Designing a minibinder against a Pseudomonadota polyketide cyclase

The target, a polyketide cyclase: MKHTTVIAAAPDVVFAYVADLRNERRWQPDIKALIPVTEGTFSRGSRFIEVRHSFGIRFRWEFEITNLNPGKGIHVISHGGRCPYHGSRIFSAVPGGTCVIEQGELQLPGVPQCSSPLITWLSQRSIRNAYARLKTLLEGGSRLT

The starting binder, 66 residues long: MKKKKVLEIVEYLYKYLKKKGFNPPEPAKKKDENGDIIFEGTSEEDLEELAKFLKEDMGIDFSKLN

In silico complex, binder last:
């Protein structure tokens, strides 16, 4: 799954906002809780629990940041469950601001049904709505509180 | 949207995800001021979009189940 958004703000502004996972719930309203497991700031090796509600269904994930490249990218994997997730957010400068590319994949050996039309639709809808909100927040005055 | 249709859509999604191996807890539901069942983390617009996708792309039509 892949989603591309152009945000009319500088790449370091966009990256700093997105890389601070305390902001995650501000632009992803489906997230009901984001709980750090590891201490310190969000960096390579940080782990956190994410709880989402979507269509009355509660999803609980434990994620680990496997790479955080300042101004460039954030990579995560999930731990546990039968449908592991891995994903990335890649930031680049473009005319008009910052291009953010999100890619994600549910990968479980021996269970090919993890990649299905309904699951894909749910993921694409969630990501589309999230990035539309992020664009509004960052273009509407660049308030970072 | 009709309460039976909402419940059937959410139950279908739950069973579908369970079959795929996600094993979520049972759907969280609340009651509105009229005593009708609503589901947290969704809106009527979201449910209409899901129902449209199920019908058009997966051939599953809940309007016939009422």
């Amino acid at each position: 799954m892949k989603h591309t958004t152009v945000i009319a703000a500088a790449p370091d502004v966009v990256f700093a906002y997105v890389a601070d996972l305390r902001n995650e719930r501000r632009w992803q309203p489906d997230i009901k809780a984001l709980i750090p497991v590891t201490e310190g700031t969000f960096s390579r090796g940080s782990r956190f629990i994410e709880v989402r509600h979507s269509f009355g269904i509660r999803f609980r994930w434990e994620f680990e940041i496997t790479n955080l490249n300042p101004g460039k990218g954030i990579h995560v994997i999930s731990h546990g469950g039968r449908c592991p997730y891995h994903g990335s957010r890649i930031f680049s400068a473009v005319p008009g601001g910052t291009c953010v590319i999100e890619q994600g994949e549910l990968q479980l050996p021996g269970v090919p049904q993890c990649s299905s039309p309904l699951i894909t639709w749910l993921s694409q809808r969630s990501i589309r709505n999230a990035y539309a909100r992020l664009k509004t927040l960052l273009e509407g005055g660049s308030r970072l509180t | 949207m009709k309460k039976k249709k909402v419940l059937e859509i959410v139950e279908y999604l739950y069973k579908y995800l369970k079959k795929k191996g996600f094993n979520p807890p049972e759907p969280a539901k609340k009651k509105d001021e009229n005593g009708d069942i609503i589901f947290e983390g969704t809106s009527e617009e979201d449910l209409e979009e899901l129902a449209k996708f199920l019908k058009e792309d997966m051939g599953i039509d809940f309007s016939k189940l009422n």

The target site includes a strand-and-loop stretch carrying F55, G56, I57 and F59, and a helix carrying L118, I119, W121 and R125. The binder meets them with two helices and the loops between. All structures and binding effects described here are computed predictions rather than measurements. Each candidate adds mutations to the reference, the best binder so far, which is initially the starting design.

1. What happens with K to R at position 20 and F to I at position 22? Binder K20 hydrogen-bonds to the backbone of target Q113, while binder F22 rests against target W61, C83, L106 and I119. Prediction: computed binding goes down sharply, and no reliable pose emerges. Isoleucine may cover this nonpolar patch less well than a ring, but arginine could share the blame.

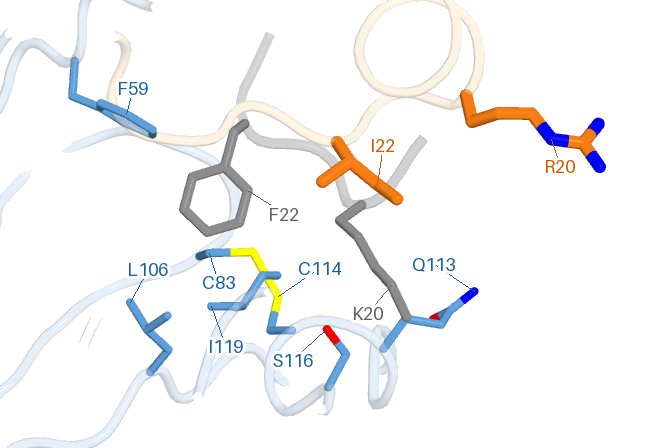
K to R at position 20 and F to I at position 22 are overlaid on the reference pose near target C83, L106, Q113 and I119, with old side chains gray, new ones orange and target residues blue. In every panel, a dashed line is a polar contact in that particular model; the text goes by what most predictions agree on, which may be fewer bonds.

2. What about Y to R at position 16 with K to R at position 20? Both sit in the binder's first helix and touch target I119; Y16 also contacts target L118 and hydrogen-bonds to target S116. Prediction: computed binding falls steeply, leaving the binder's placement uncertain. A charged group plausibly suits these hydrophobic neighbors less than tyrosine's ring does.

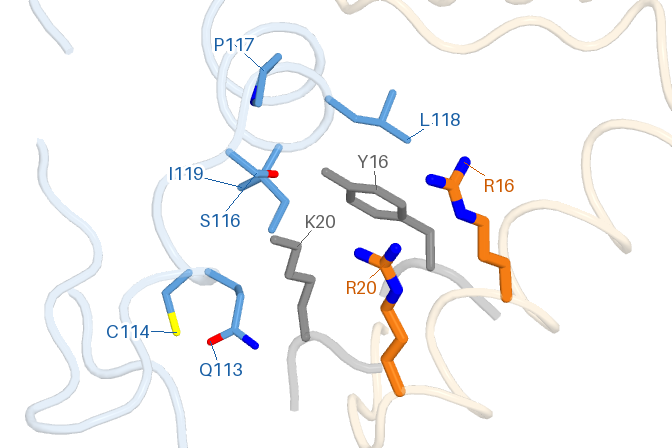
Y to R at position 16 and K to R at position 20 are overlaid on the reference pose by target S116, L118 and I119.

3. How does the second helix respond to F to S at position 53 and L to F at position 54? Binder F53 covers target P117, L118 and W121, and binder L54 meets target L118. Prediction: computed binding goes far down, with no dependable pose. A ring one position along the helix points in another direction, so it probably cannot replace the one removed.

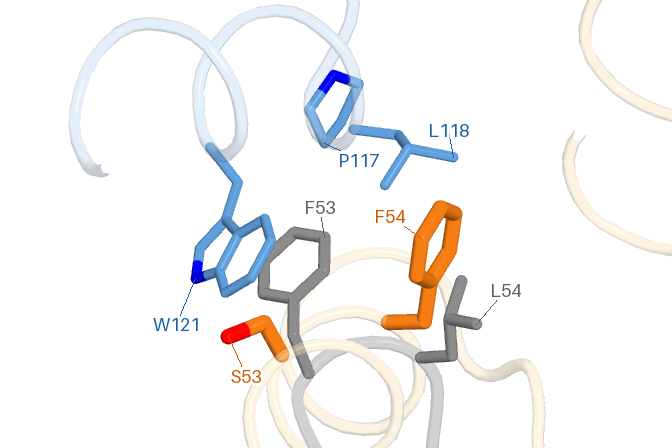
F to S at position 53 and L to F at position 54 are overlaid on the reference pose by target P117, L118 and W121.

4. What follows from L to F at position 13 and A to S at position 28? Binder L13 sits among target F55, I57, L118 and L122, while binder A28 shares a backbone hydrogen bond with target G56. Prediction: a large drop in computed binding. The new contacts are uncertain, but phenylalanine may crowd the spot where the two parts of the site meet.

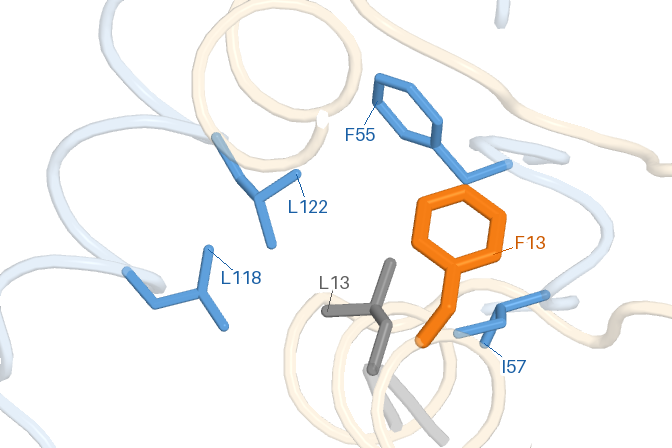
L to F at position 13 is overlaid on the reference pose among target F55, I57, L118 and L122.

5. What do P to V at position 24 and T to A at position 42 do? These binder loop residues touch target I57 and F55, respectively. Prediction: computed binding goes up, and this candidate becomes the reference. V24 reaches target F59 as well as I57, and A42 stays against F55. Binder Y12 and P27 gain contacts with target L118 and I57, respectively. Binder Y16 loses target S116, and the hydrogen bond from binder K20 moves to the backbone of target S115. Broader nonpolar packing may explain the gain, though neither mutation is tested alone.

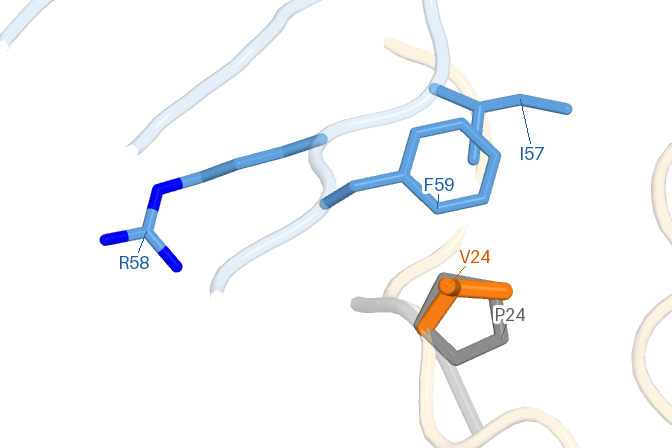
P to V at position 24 is shown beside target I57, R58 and F59.

6. How do K to T at position 20 and P to Q at position 27 fare? Binder K20 bonds to the backbone of target S115 and touches S116 and I119; binder P27 lies against target I57. Prediction: computed binding goes down heavily, without a trustworthy pose. Threonine lacks lysine's reach, and losing proline may loosen the loop.

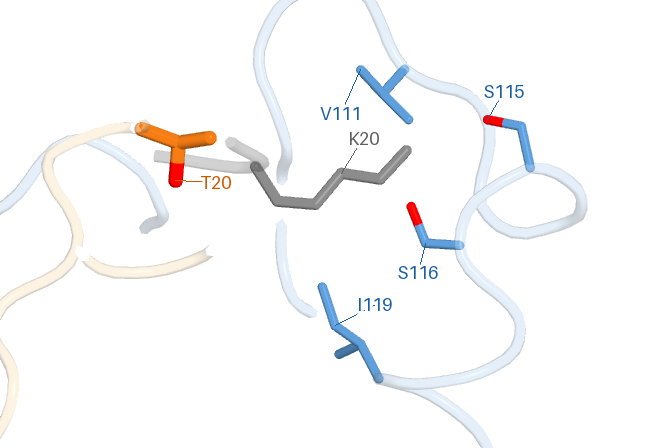
K to T at position 20 is overlaid on the reference pose near target S115, S116 and I119.

7. What comes of E to H at position 40 and E to I at position 49? Binder E40 forms a salt bridge with target K32, a hydrogen bond with H53 and backbone bonds with F55 and G56. Binder E49 only grazes target W121. Prediction: computed binding drops sharply, and the pose is unresolved. Losing the negative charge opposite K32 is a likely contributor.

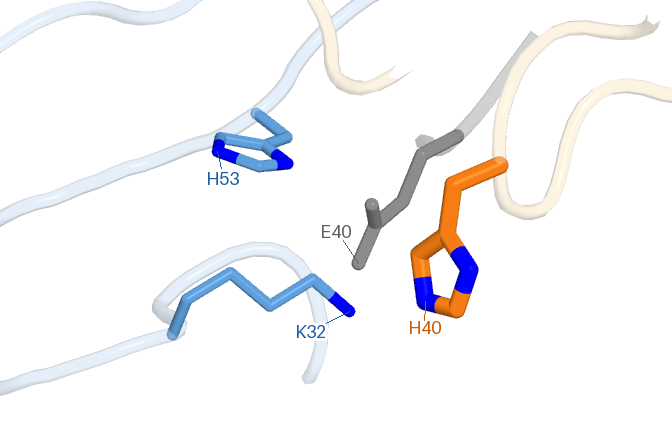
E to H at position 40 is overlaid on the reference pose beside target K32 and H53.

8. What if the mutations are L to H at position 17 and A to I at position 28? Binder L17 contacts target I57, F59 and I119, and binder A28 bonds to target G56 through its backbone. Prediction: computed binding goes down a long way, with no reliable placement. Polar histidine is probably a poor partner for those hydrophobic side chains.

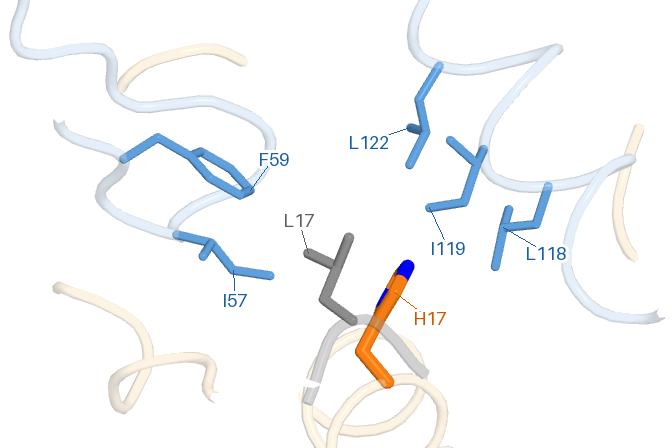
L to H at position 17 is shown with target I57, F59 and I119.

9. And A to I at position 28 with F to Y at position 39? Binder A28 makes its backbone bond to target G56, while binder F39, also in a loop, lies against target F55 and G56. Prediction: computed binding goes up, making this the reference. Both new residues keep those contacts. Binder Y16 regains its packing and hydrogen bond with target S116, while binder K20 loses its bond to target S115. The contacts do not clearly explain the gain, but tolerance of I28 here points toward histidine as the problem in candidate 8.

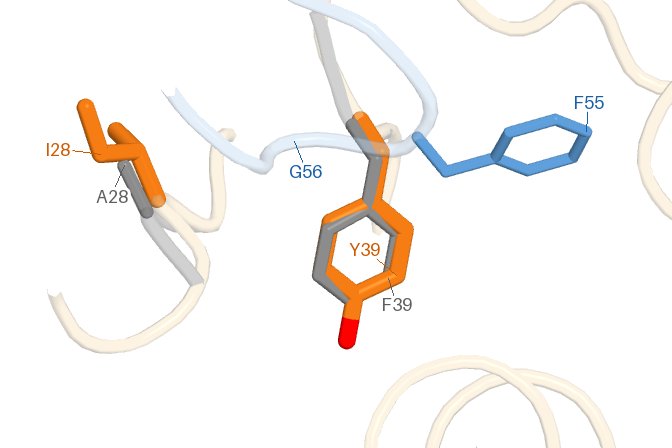
A to I at position 28 and F to Y at position 39 appear beside target F55 and G56.

10. What is the effect of K to F at position 20 and K to E at position 52? Binder K20 now touches target I119, and binder K52 has no lasting target contact. Prediction: computed binding goes down. F20 adds target L108 and V111, and binder E49 gains a salt bridge to target R125. However, hydrogen bonds vanish between binder Y16 and target S116 and between the binder's G41 backbone and R125, perhaps outweighing the additions.

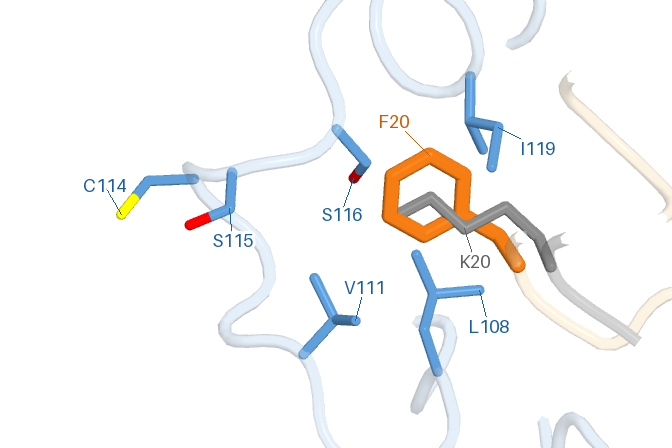
K to F at position 20 is shown near target L108, V111 and I119.

11. How does K to F at position 20 do alongside E to P at position 26? Binder K20 contacts target I119, while binder E26 just brushes target G56. Prediction: computed binding falls. F20 meets target L108, V111, S116 and I119, and P26 makes no persistent contact. The same two hydrogen bonds disappear, suggesting that the ring shifts how the binder sits.

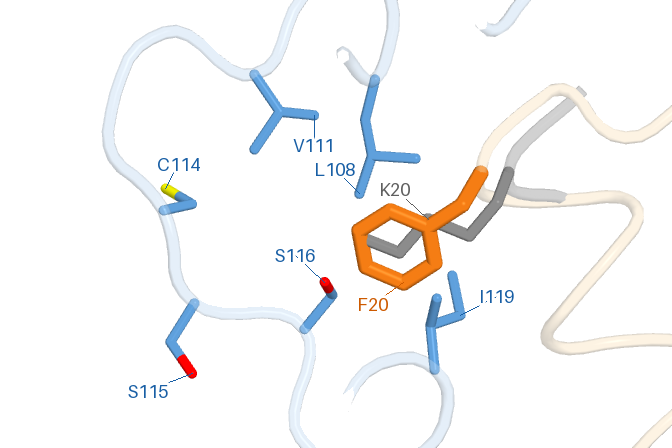
K to F at position 20 appears with target L108, V111, S116 and I119.

12. What about K to F at position 20 with I to E at position 37? Binder K20 touches target I119; I37, in a binder strand, has no regular target partner. Prediction: computed binding goes down steeply. F20 again reaches target L108 and V111, while binder Y16 loses packing with target S116 and binder G41 its bond to target R125. E37 gains no steady contact, so the larger drop may reflect a disturbance of the binder's own fold.

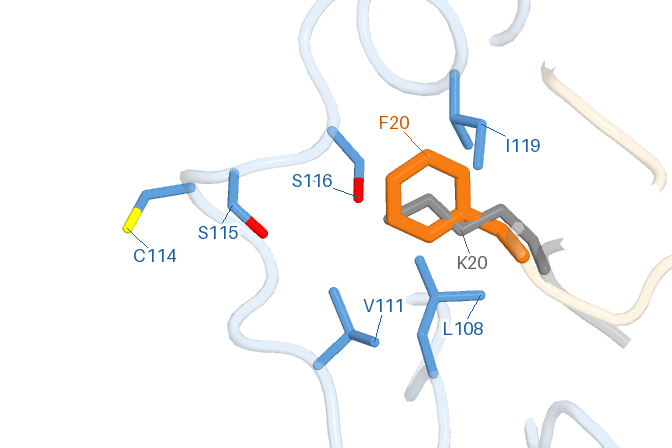
K to F at position 20 is drawn beside target L108, V111 and I119.

13. Where do K to R at position 20 and A to L at position 42 lead? The old residues touch target I119 and F55, respectively. Prediction: computed binding goes far down. Both contacts survive, but binder Y39 loses target F55, binder P27 loses target I57, and binder Y16 trades its bond to target S116 for one to the L118 backbone. Bulkier leucine may displace the loops, although arginine's part cannot be separated.

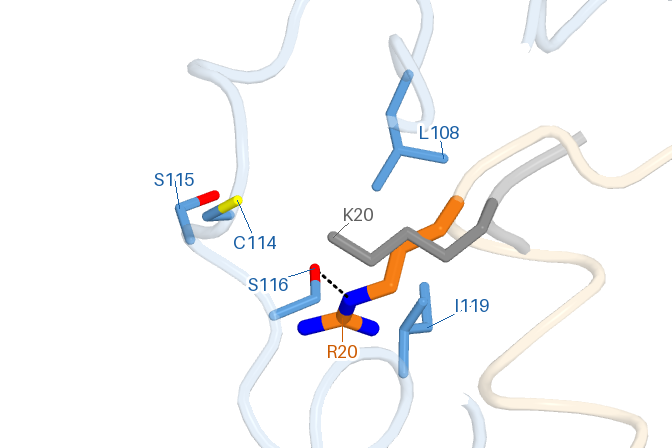
K to R at position 20 is shown near target S115, S116 and I119.

14. What results from Y to G at position 16 and E to H at position 40? Binder Y16 engages target S116, L118 and I119, and binder E40 engages target K32, H53 and G56. Prediction: a steep fall in computed binding, with no settled pose. Glycine removes the ring and tends to weaken helices, while histidine cannot keep the salt bridge; either could be responsible.

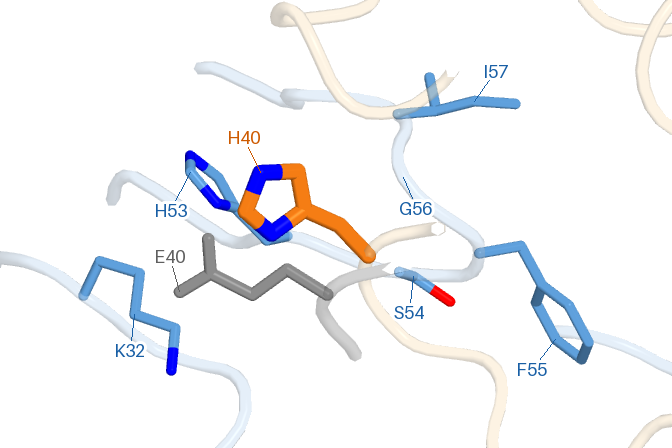
E to H at position 40 is overlaid on the reference pose near target K32, H53 and G56.

15. How about P to D at position 27 and E to D at position 40? Binder P27 touches target I57, and binder E40 bonds to target K32, H53 and G56. Prediction: computed binding goes down greatly, and the new contacts are uncertain. D40 keeps the charge but may be too short, while D27 would put a charge beside a hydrophobic residue.

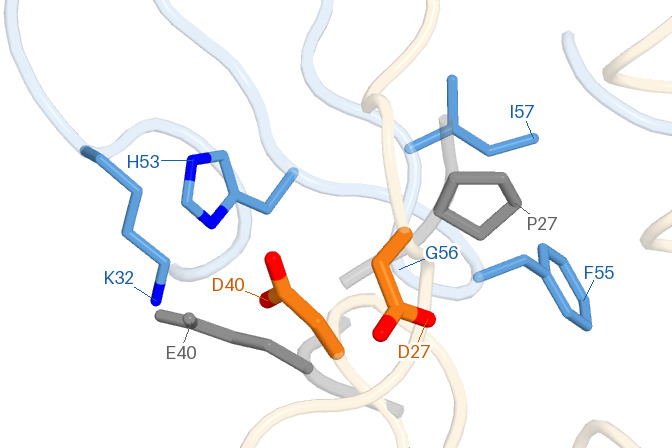
P to D at position 27 and E to D at position 40 are overlaid on the reference pose by target K32, H53 and I57.

16. What happens with P to L at position 27 and F to S at position 53? Binder P27 meets target I57, and binder F53 spans target P117, L118 and W121. Prediction: computed binding drops heavily, with no clear pose. As in candidate 3, serine probably leaves the target helix poorly covered, though the lost proline may matter too.

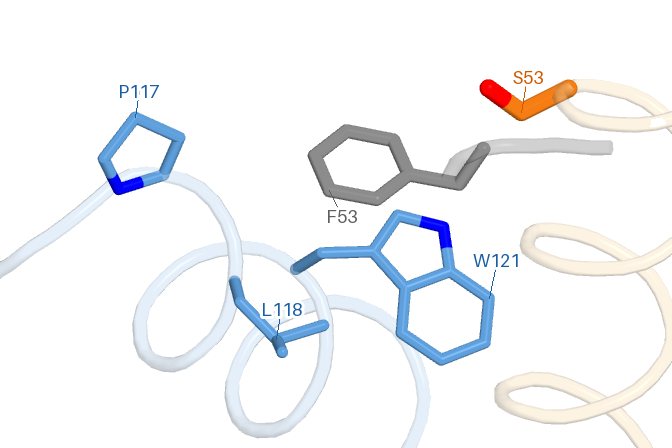
F to S at position 53 is overlaid on the reference pose beside target P117, L118 and W121.

17. What do E to A at position 40 and L to V at position 50 bring? Binder E40 bonds to target K32, H53 and G56, while binder L50 contacts target F55 and W121. Prediction: computed binding goes down sharply. V50 keeps both partners, but A40 merely skims target H53, G56 and I57, and binder L13 loses target F55 and L122. The missing polar bonds are a likely cause, despite some new packing elsewhere.

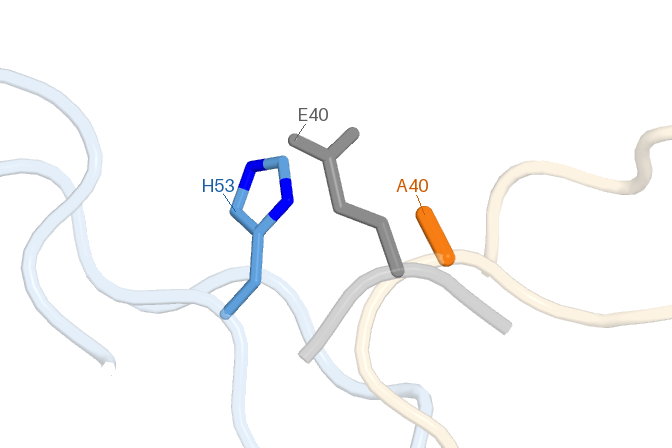
E to A at position 40 is shown by target H53, with the old binder overlaid on the new pose.

18. How do V to P at position 24 and A to S at position 42 fare? Binder V24 touches target I57 and F59, and binder A42 touches target F55. Prediction: computed binding goes down. S42 keeps its contact, but P24 reaches only I57. Binder Y16 loses target S116, and binder G41 loses its backbone bond to target F55. Together with candidate 5, this suggests that reaching F59 helps, though position 42 changes both times.

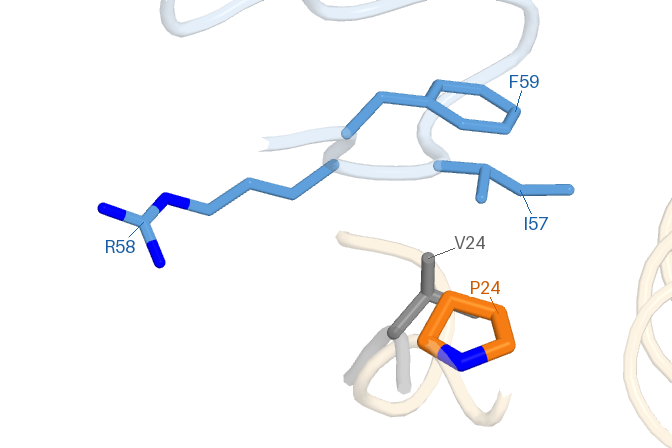
V to P at position 24 is shown beside target I57, R58 and F59.

The best design overall is candidate 9, whose computed binding is far above that of the start and whose interface is confidently modelled. It carries P to V at position 24, A to I at position 28, F to Y at position 39 and T to A at position 42.

Its sequence: MKKKKVLEIVEYLYKYLKKKGFNVPEPIKKKDENGDIIYEGASEEDLEELAKFLKEDMGIDFSKLN

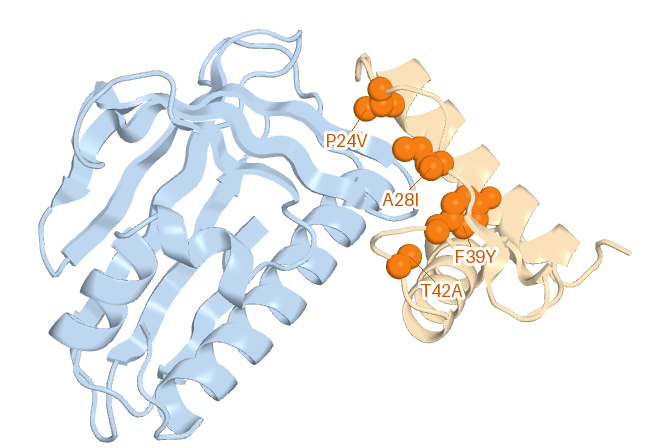
The whole final complex is shown with the target pale blue, the binder pale orange and side chains that differ from the start as orange spheres.

Against this target, the predictions favor a broad hydrophobic face. Aliphatic side chains at binder positions 13, 17 and 24, with proline at 27, gather around target I57, and the ring of binder F22 covers target F59, W61 and I119. In the binder's second helix, L47 and L50 meet target F55, while aromatic F53, with L54 and M58, covers target L118. Valine at 24 is favored together with a small alanine at 42, as is isoleucine at 28 together with tyrosine at 39.

The predictions also favor specific polar partners around that face: glutamate at binder position 40 for target K32 and H53, tyrosine at 16 for target S116, and loop backbones placed to bond with target F55 and G56. Binder D46, which is never varied, pairs with target R125.

Because the mutations come in pairs, lessons about single positions remain inferences. On that basis, the predictions favor avoiding polar or charged replacements within the hydrophobic face, extra bulk at binder positions 13 and 42, and a shorter or uncharged side chain at 40. They also favor keeping lysine at 20, since every candidate that replaces it loses computed binding, even when the replacement touches more of the target.